# Substitutions in a nanobody against a bis(5'-nucleosyl)-tetraphosphatase

The target is the symmetrical bis(5'-nucleosyl)-tetraphosphatase from Veillonellaceae, possibly one domain of it. The site centres on a loop and its flanking helices, and the binder is a 118-residue nanobody (VHH). Every structure and binding outcome here is computed, not measured.

Target sequence: MCTQEINERIRQELQQSLSPRRYRHTLGVASAARRLALANGAAADKAETAGLLHDAAKELPLPDMQRLAVQEYGRTLPETIFRTASLLHGYAATTIARERYQIDDDDILKAIAHHTTGAAAMGLLEKIVFMADYIEENRDFEGVETLREITARSLDEGVLAGYDMTILHLLEQHKTIYAGTVTNRNAHLLQMRSQGGRD

Starting nanobody: QVQLVESGGGLVQPGGSLRLSCVASGFTVSTAGMNWFRQAPGKEREFVAGVYENNDSTYYADSVKGRFTVSRDDAKNTVYLQMNSLKPEDTGVYYCKRVDWESGLSLWGQGTQVTVSS

Computed backbone of the complex, before any changes:
């Protein structure tokens, strides 16, 4: 994979395919992911690539997301994810990454796939993109500065806070909570405790 | 070692049949979603058929419905793709894939060539 060259091509093509607001967010996530990767000893160019592509499918209709997801996963995704655009778009974007940009790096693809749902055992790049989506420079929601501060001290504490913020927001809005968010949050907490709190 | 090995490909005339096999080692096929994909020269890899671990549920791409059947033999730890009424459009390399959407890891076999030519 040619790092900076492919990232420039991705930027140019996303500018044409995403709304200006979504594109601005996408650039923010890529920049935040790169900075978090440098701070946490991860591959900054890979983090940038995953950040650029994380929302590549976001503005597609659900049937189009479903067609993309089937090309990577067949019908193995849980029905809840498969039928819910806000949960599915990361998984759908892995097909775009693989087929349009020839990205076969599992760490990049996992970071794209799991950026909304999380996963029970996220690797470093997954955690980075997950958090970059919450804290990128264009975010201005209540609590974002606190989340940025937490993440700067500890990526793992940031991930936990991100899960908690999502759950609290859904409760306040009286919206359905994807049960996997709770499961993934608990798995992350247990992982942190097994490491003896060294973050 | 976790591994998938496909076999059963070959050259066949239009209207013919082939049965592909995918033998798994290092994990049990009954506990995983198992998928068949194919790739024609110069084209993107595409989904063909899959079998789920629960209740042996199956799913087929529209282009193969009614012609292909996916199945699983737990005793032999093997997934099969029975391909009937083959068309030139079915030509390509056929891959068996285990996808673990939760971990984000995937395992591909090396593929087996299917050529449908008159």

Numbering is sequential along each chain, not by an antibody scheme. At the outset, the binder's framework and CDR2 meet target residues V70 to T76, while CDR3 reaches from target E72 and Y73 across to K110 and H114. Each design makes one substitution in the current lead, initially the starting nanobody.

## Y52F

Y52F is a probable impairment, and a large one. In CDR2, Y52 rests against target R75 and T76 and hydrogen-bonds to their backbone. Phenylalanine keeps the ring but lacks the hydroxyl, and the complex can no longer be modelled reliably. The polar tip appears to matter.

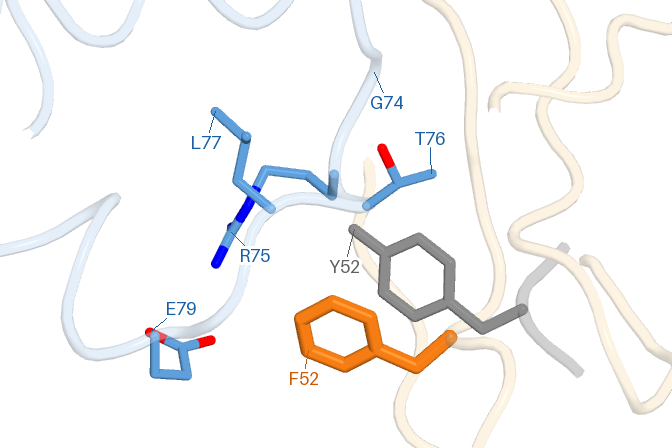
Y52F near target R75 and T76, with the old side chain gray, the new one orange and target residues blue. In every panel, a dashed line is a polar contact in that particular model; only those that persist from model to model count as bonds in the text.

## L105K

In short, the prediction for L105K is much worse. L105 in CDR3 lies against target K110, whereas the lysine variant finds no dependable placement. Bringing two positive charges together is a plausible cause.

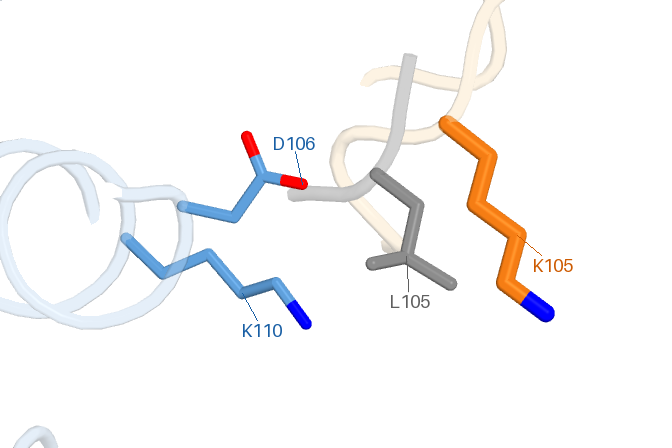
L105K beside target D106 and K110.

## G104D

Variant G104D is predicted to be a badly compromised binder. G104 in CDR3 only grazes target K110 and H114. Aspartate might seem a good partner for that lysine, but no convincing complex emerges. The position may lack room for a side chain or need glycine's flexibility.

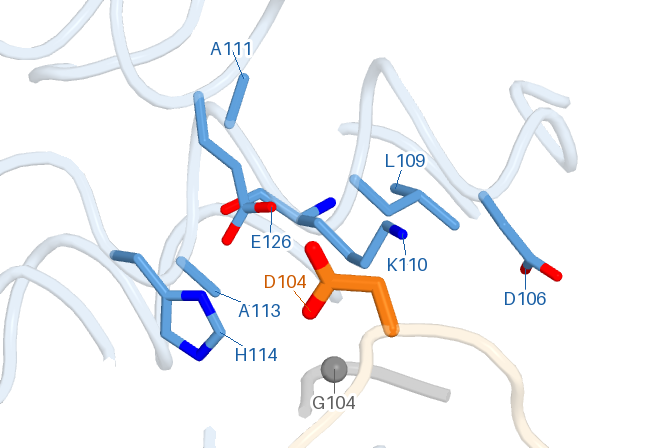
G104D laid onto the earlier design's pose, near target D106, K110 and H114.

## W101V

Against the current lead, W101V is computed to be far worse. W101 in CDR3 nestles among target Y73, L77, P78, I81 and Y91, while its backbone hydrogen-bonds to target H114. With valine, the binding mode becomes uncertain, probably because so small a side chain cannot cover this hydrophobic patch.

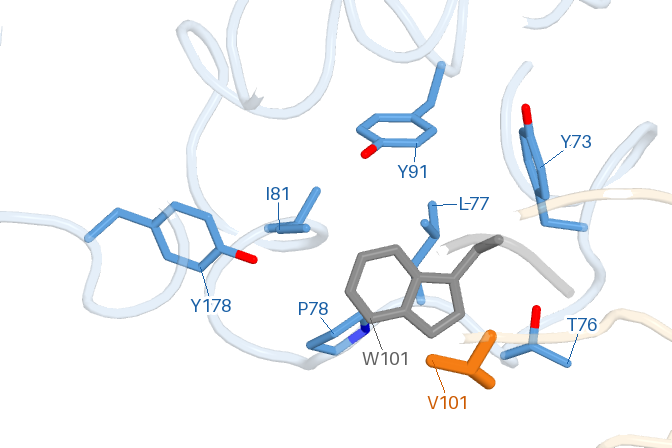
W101V laid onto the earlier design's pose, among target Y73, L77, P78, I81 and Y91.

## W101F

For W101F, the likely result is a severe impairment. Phenylalanine restores an aromatic ring at this position, yet it too yields no trustworthy complex. The patch seems to need the size and shape of tryptophan's fused rings.

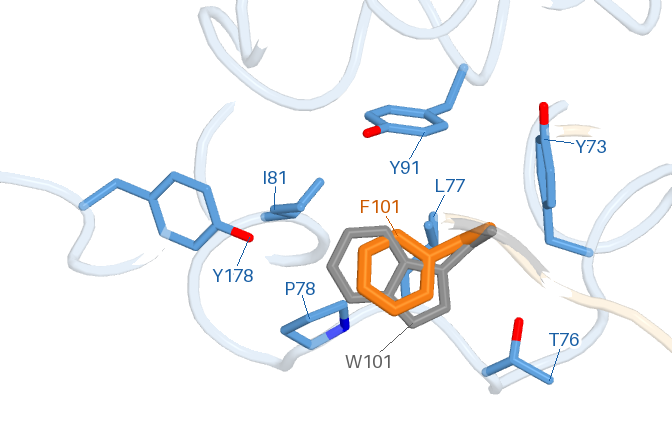
W101F among target Y73, L77, P78, I81 and Y91.

## G104E

The computed verdict on G104E is much worse. Glutamate reaches farther than aspartate, but replacing glycine's light touch on target K110 and H114 again leaves the nanobody without a settled position. Crowding, backbone strain or the negative charge could explain both results.

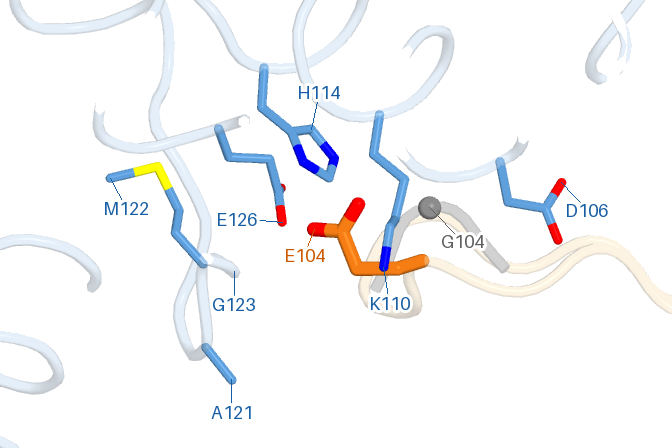
G104E laid onto the earlier design's pose, near target K110, H114 and E126.

## Y52K

Variant Y52K is predicted to be an improved binder, and it becomes the current lead. Tyrosine bonded to the backbone of target R75 and T76. Lysine still lies against T76, but hydrogen-bonds to the backbone of target L77 and forms a salt bridge with target E79.

Unlike phenylalanine, lysine keeps a hydrogen-bond donor at its tip, and the added charge pairing probably helps. The framework contacts also shift: binder F47 trades its hold on target Q71 for contact with R75, and binder E44 stops pressing against the like-charged target E99.

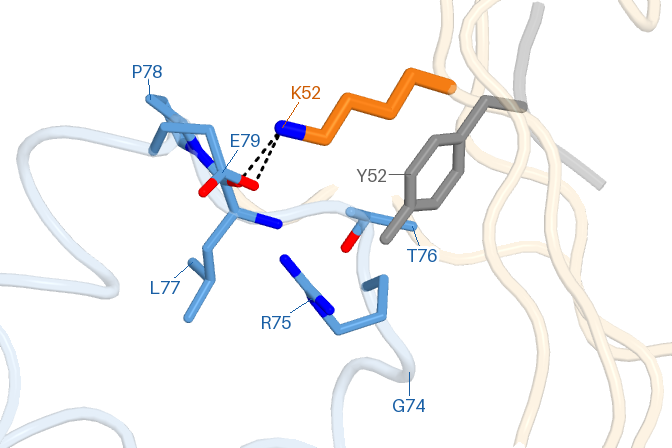
Y52K beside target T76, L77 and E79.

## S103W

Compared with the current lead, S103W is modelled as far worse. S103 in CDR3 brushes target K110 and H114, while tryptophan settles against target A121 instead. The new contact does not explain the decline, though the bulky ring may be hard for the loop to accommodate.

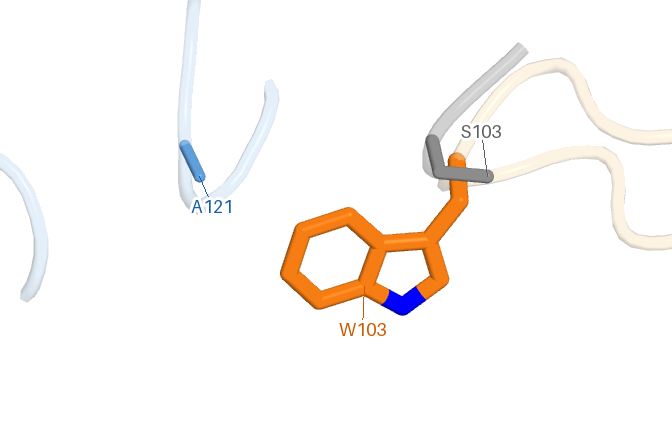
S103W beside target A121.

## Y59I

Y59I probably impairs binding greatly. In the current lead, Y59 of CDR2 lies against target R75 and hydrogen-bonds to target E79. Isoleucine keeps only the R75 contact, and binder K52 loses its bond to the target L77 backbone.

Binder N35 gains a hydrogen bond to the target Y73 backbone, and binder K97 a salt bridge with target E72, but these apparently cannot compensate.

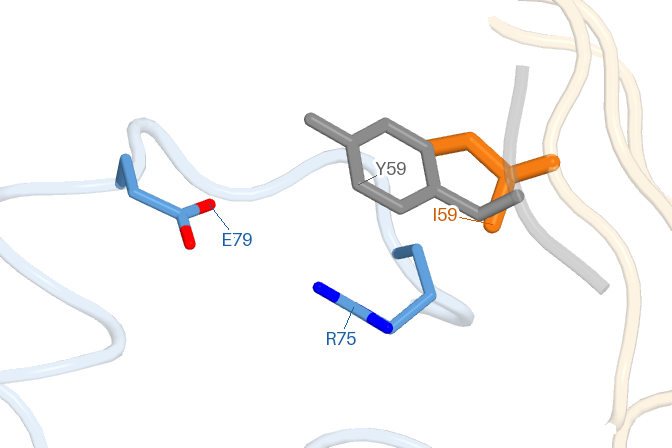
Y59I beside target R75 and E79.

## V99R

Summed up briefly, V99R is expected to be much worse. V99 in CDR3 fits against target Y73 and T76, and with arginine no credible arrangement is found. A long, charged side chain probably suits this compact, nonpolar contact poorly.

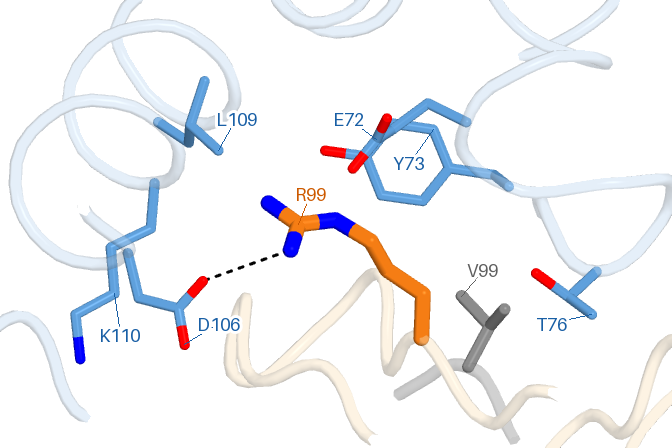
V99R near target E72, Y73 and T76.

## N35S

Variant N35S is modelled as a far weaker binder. N35 in CDR1 hydrogen-bonds to the backbone of target R75, whereas the shorter serine just skims target G74. Binder F47 also loses contact with R75, and binder K52 its bond to the target L77 backbone, although binder K97 gains a salt bridge with target E72. Asparagine seems to help position the target's loop for other contacts.

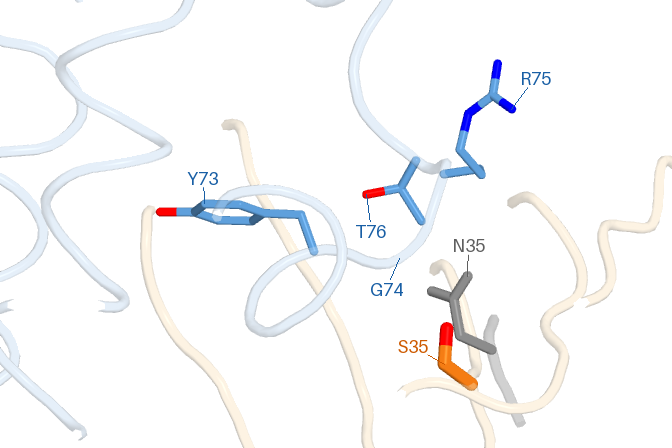
N35S beside target G74, R75 and T76.

## K52N

Set against the current lead, K52N is predicted to be far worse. Asparagine makes only glancing contact with target R75 and T76, giving up lysine's bonds to target L77 and E79. Binder F47 loses target R75 too, while binder N35 gains a bond to the target Y73 backbone. Taken with tyrosine and phenylalanine, this suggests that position 52 needs both reach and a polar tip.

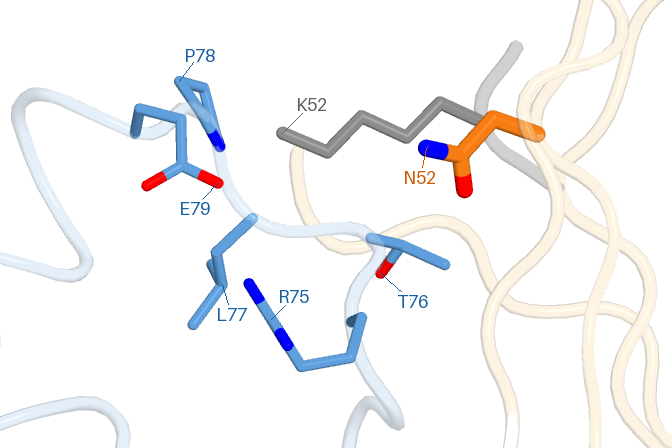
K52N along the target stretch from R75 to E79.

## E102Q

E102Q is a probable improvement and is carried forward alongside Y52K. E102 in CDR3 hydrogen-bonds to target H114 through a backbone contact, while glutamine only lightly meets target H114, A119 and A120. These contacts do not account for the gain. Since the two side chains are similar in size, removing the negative charge may be what helps.

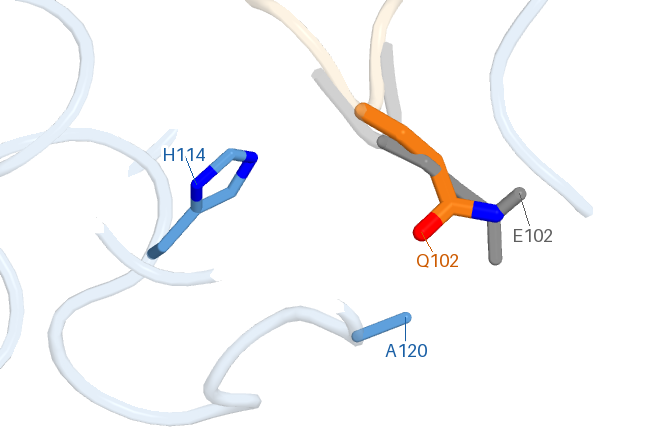
E102Q beside target H114 and A120.

## S103N

In a word, the prediction for S103N is better, so the current lead becomes Y52K/E102Q/S103N. Serine and asparagine both just graze target K110, leaving no new contact to explain the result. A small polar residue may suit the shape of CDR3 here in a way that tryptophan does not.

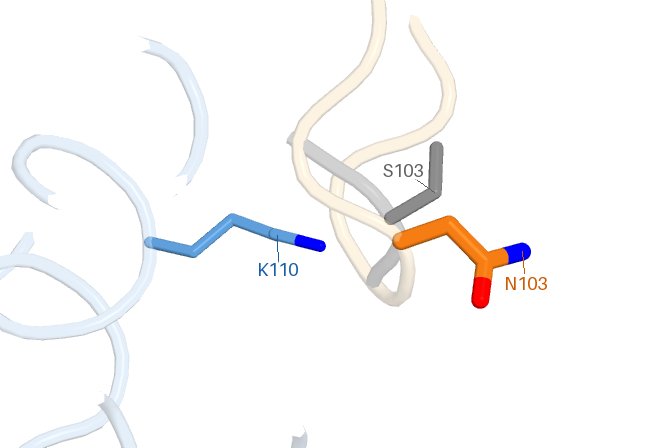
S103N beside target K110.

## L105H

Variant L105H is expected to bind about as well as the current lead, which stays unchanged. By now L105 only brushes target D106, and histidine makes no lasting target contact. Leucine therefore seems dispensable in this design. Histidine is mostly uncharged, which may explain why it is tolerated where lysine, in the starting design, was not.

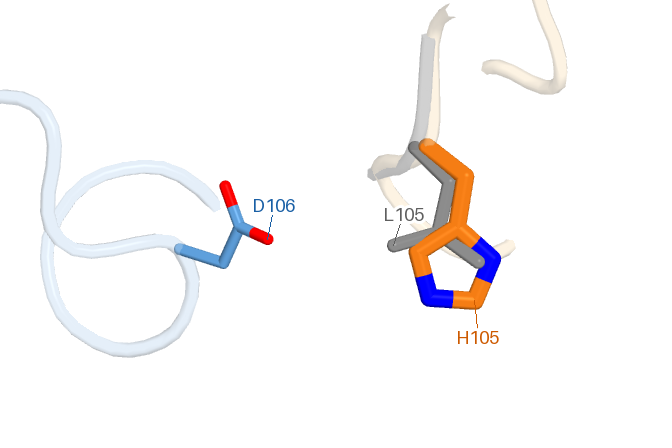
L105H near target D106.

## G33L

Relative to the current lead, G33L is computed to be far worse. G33 in CDR1 scarcely reaches target T76, and leucine makes fuller contact with it. However, binder N35 loses its hydrogen bonds to T76 and the target R75 backbone, and binder F37 loses target G74.

New bonds join binder N35, K97 and W101 to target Y73, E72 and T76, respectively. Even so, the added bulk seems to push the target's loop out of its preferred fit.

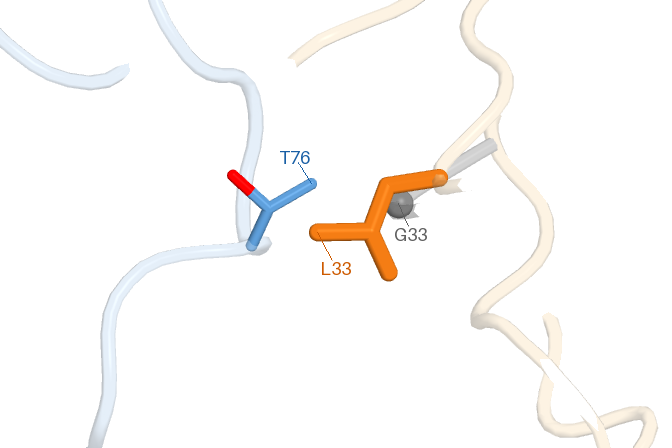
G33L beside target T76.

## N35R

The likely effect of N35R is a large impairment. In the current lead, N35 hydrogen-bonds to target T76 and the backbone of target R75. Arginine also offers donors, but gives no reliable model of the complex. With serine apparently too short and arginine probably too large, this position seems to demand a close fit.

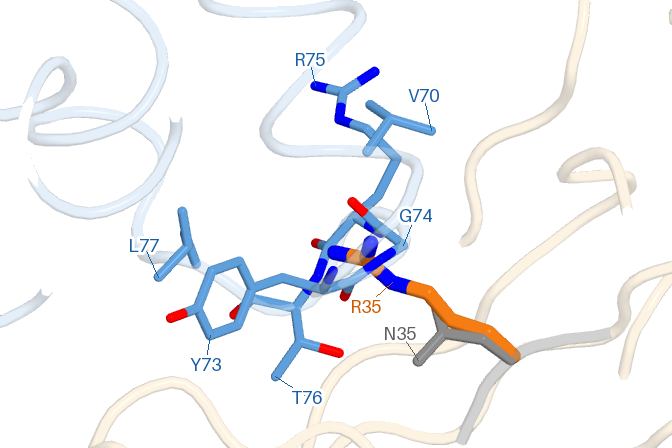
N35R laid onto the earlier design's pose, near target Y73, G74, R75 and T76.

## V99N

Put simply, V99N is predicted to be much worse. Asparagine keeps valine's contacts with target Y73 and T76 and adds a hydrogen bond to the target E72 backbone. Meanwhile, binder N35 loses its bond to T76, and binder K52 loses its bond to the target R75 backbone, along with its closeness to that residue's positive charge. As with arginine, a polar group seems a poor replacement for valine.

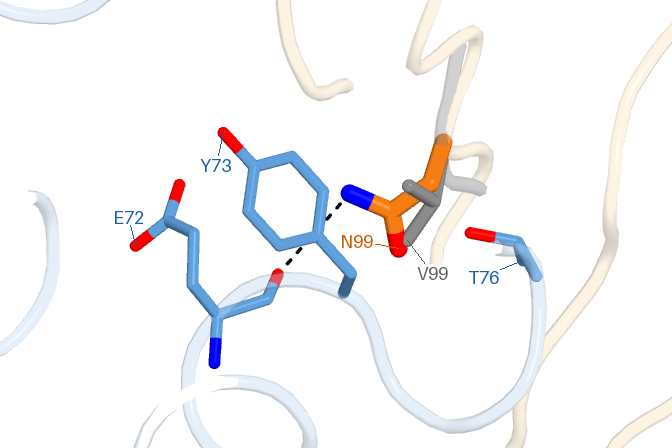
V99N beside target E72, Y73 and T76.

## The resulting design

The best design overall is Y52K/E102Q/S103N. It is predicted to bind far better than the starting nanobody, and its interface is modelled with confidence.

Final sequence: QVQLVESGGGLVQPGGSLRLSCVASGFTVSTAGMNWFRQAPGKEREFVAGVKENNDSTYYADSVKGRFTVSRDDAKNTVYLQMNSLKPEDTGVYYCKRVDWQNGLSLWGQGTQVTVSS

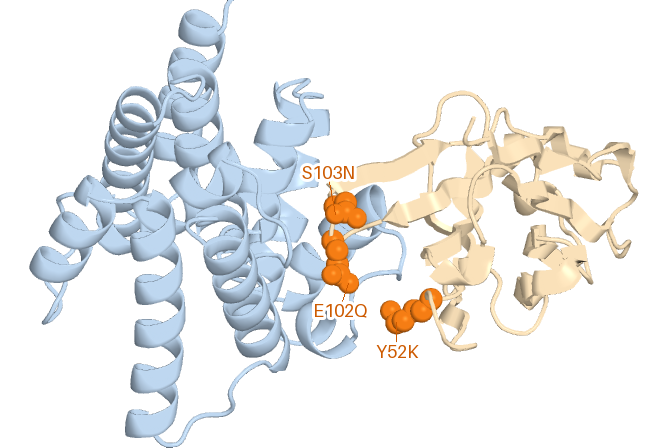
The whole final complex, with the target pale blue, the binder pale orange and the Y52K/E102Q/S103N side chains as orange spheres.

## What this target wants from a binder

The predictions favor a hydrophobic anchor next to well-placed polar contacts. Binder W101 covers target Y73, T76, L77, P78, I81 and Y91, supported by the compact, nonpolar V99. Binder N35 hydrogen-bonds to target R75 and T76. Position 52 does best with lysine, which reaches the loop backbone and target E79, while binder Y59 lies against target R75 and E79. Binder F37, F47 and K97 complete the grip on target V70 to R75, though they were never varied.

At the edge of the interface, the predictions favor neutral residues: glutamine at binder position 102, asparagine at 103, and leucine or histidine at 105. They argue for keeping the binder's glycines at 33 and 104, and against shrinking W101, replacing N35 or Y59, or losing the length or polar tip at 52. They also disfavor polar groups at 99, bulk at 103, acids at 104 and lysine at 105. A new contact is not enough on its own, especially when it comes at the cost of existing hydrogen bonds to the target's loop.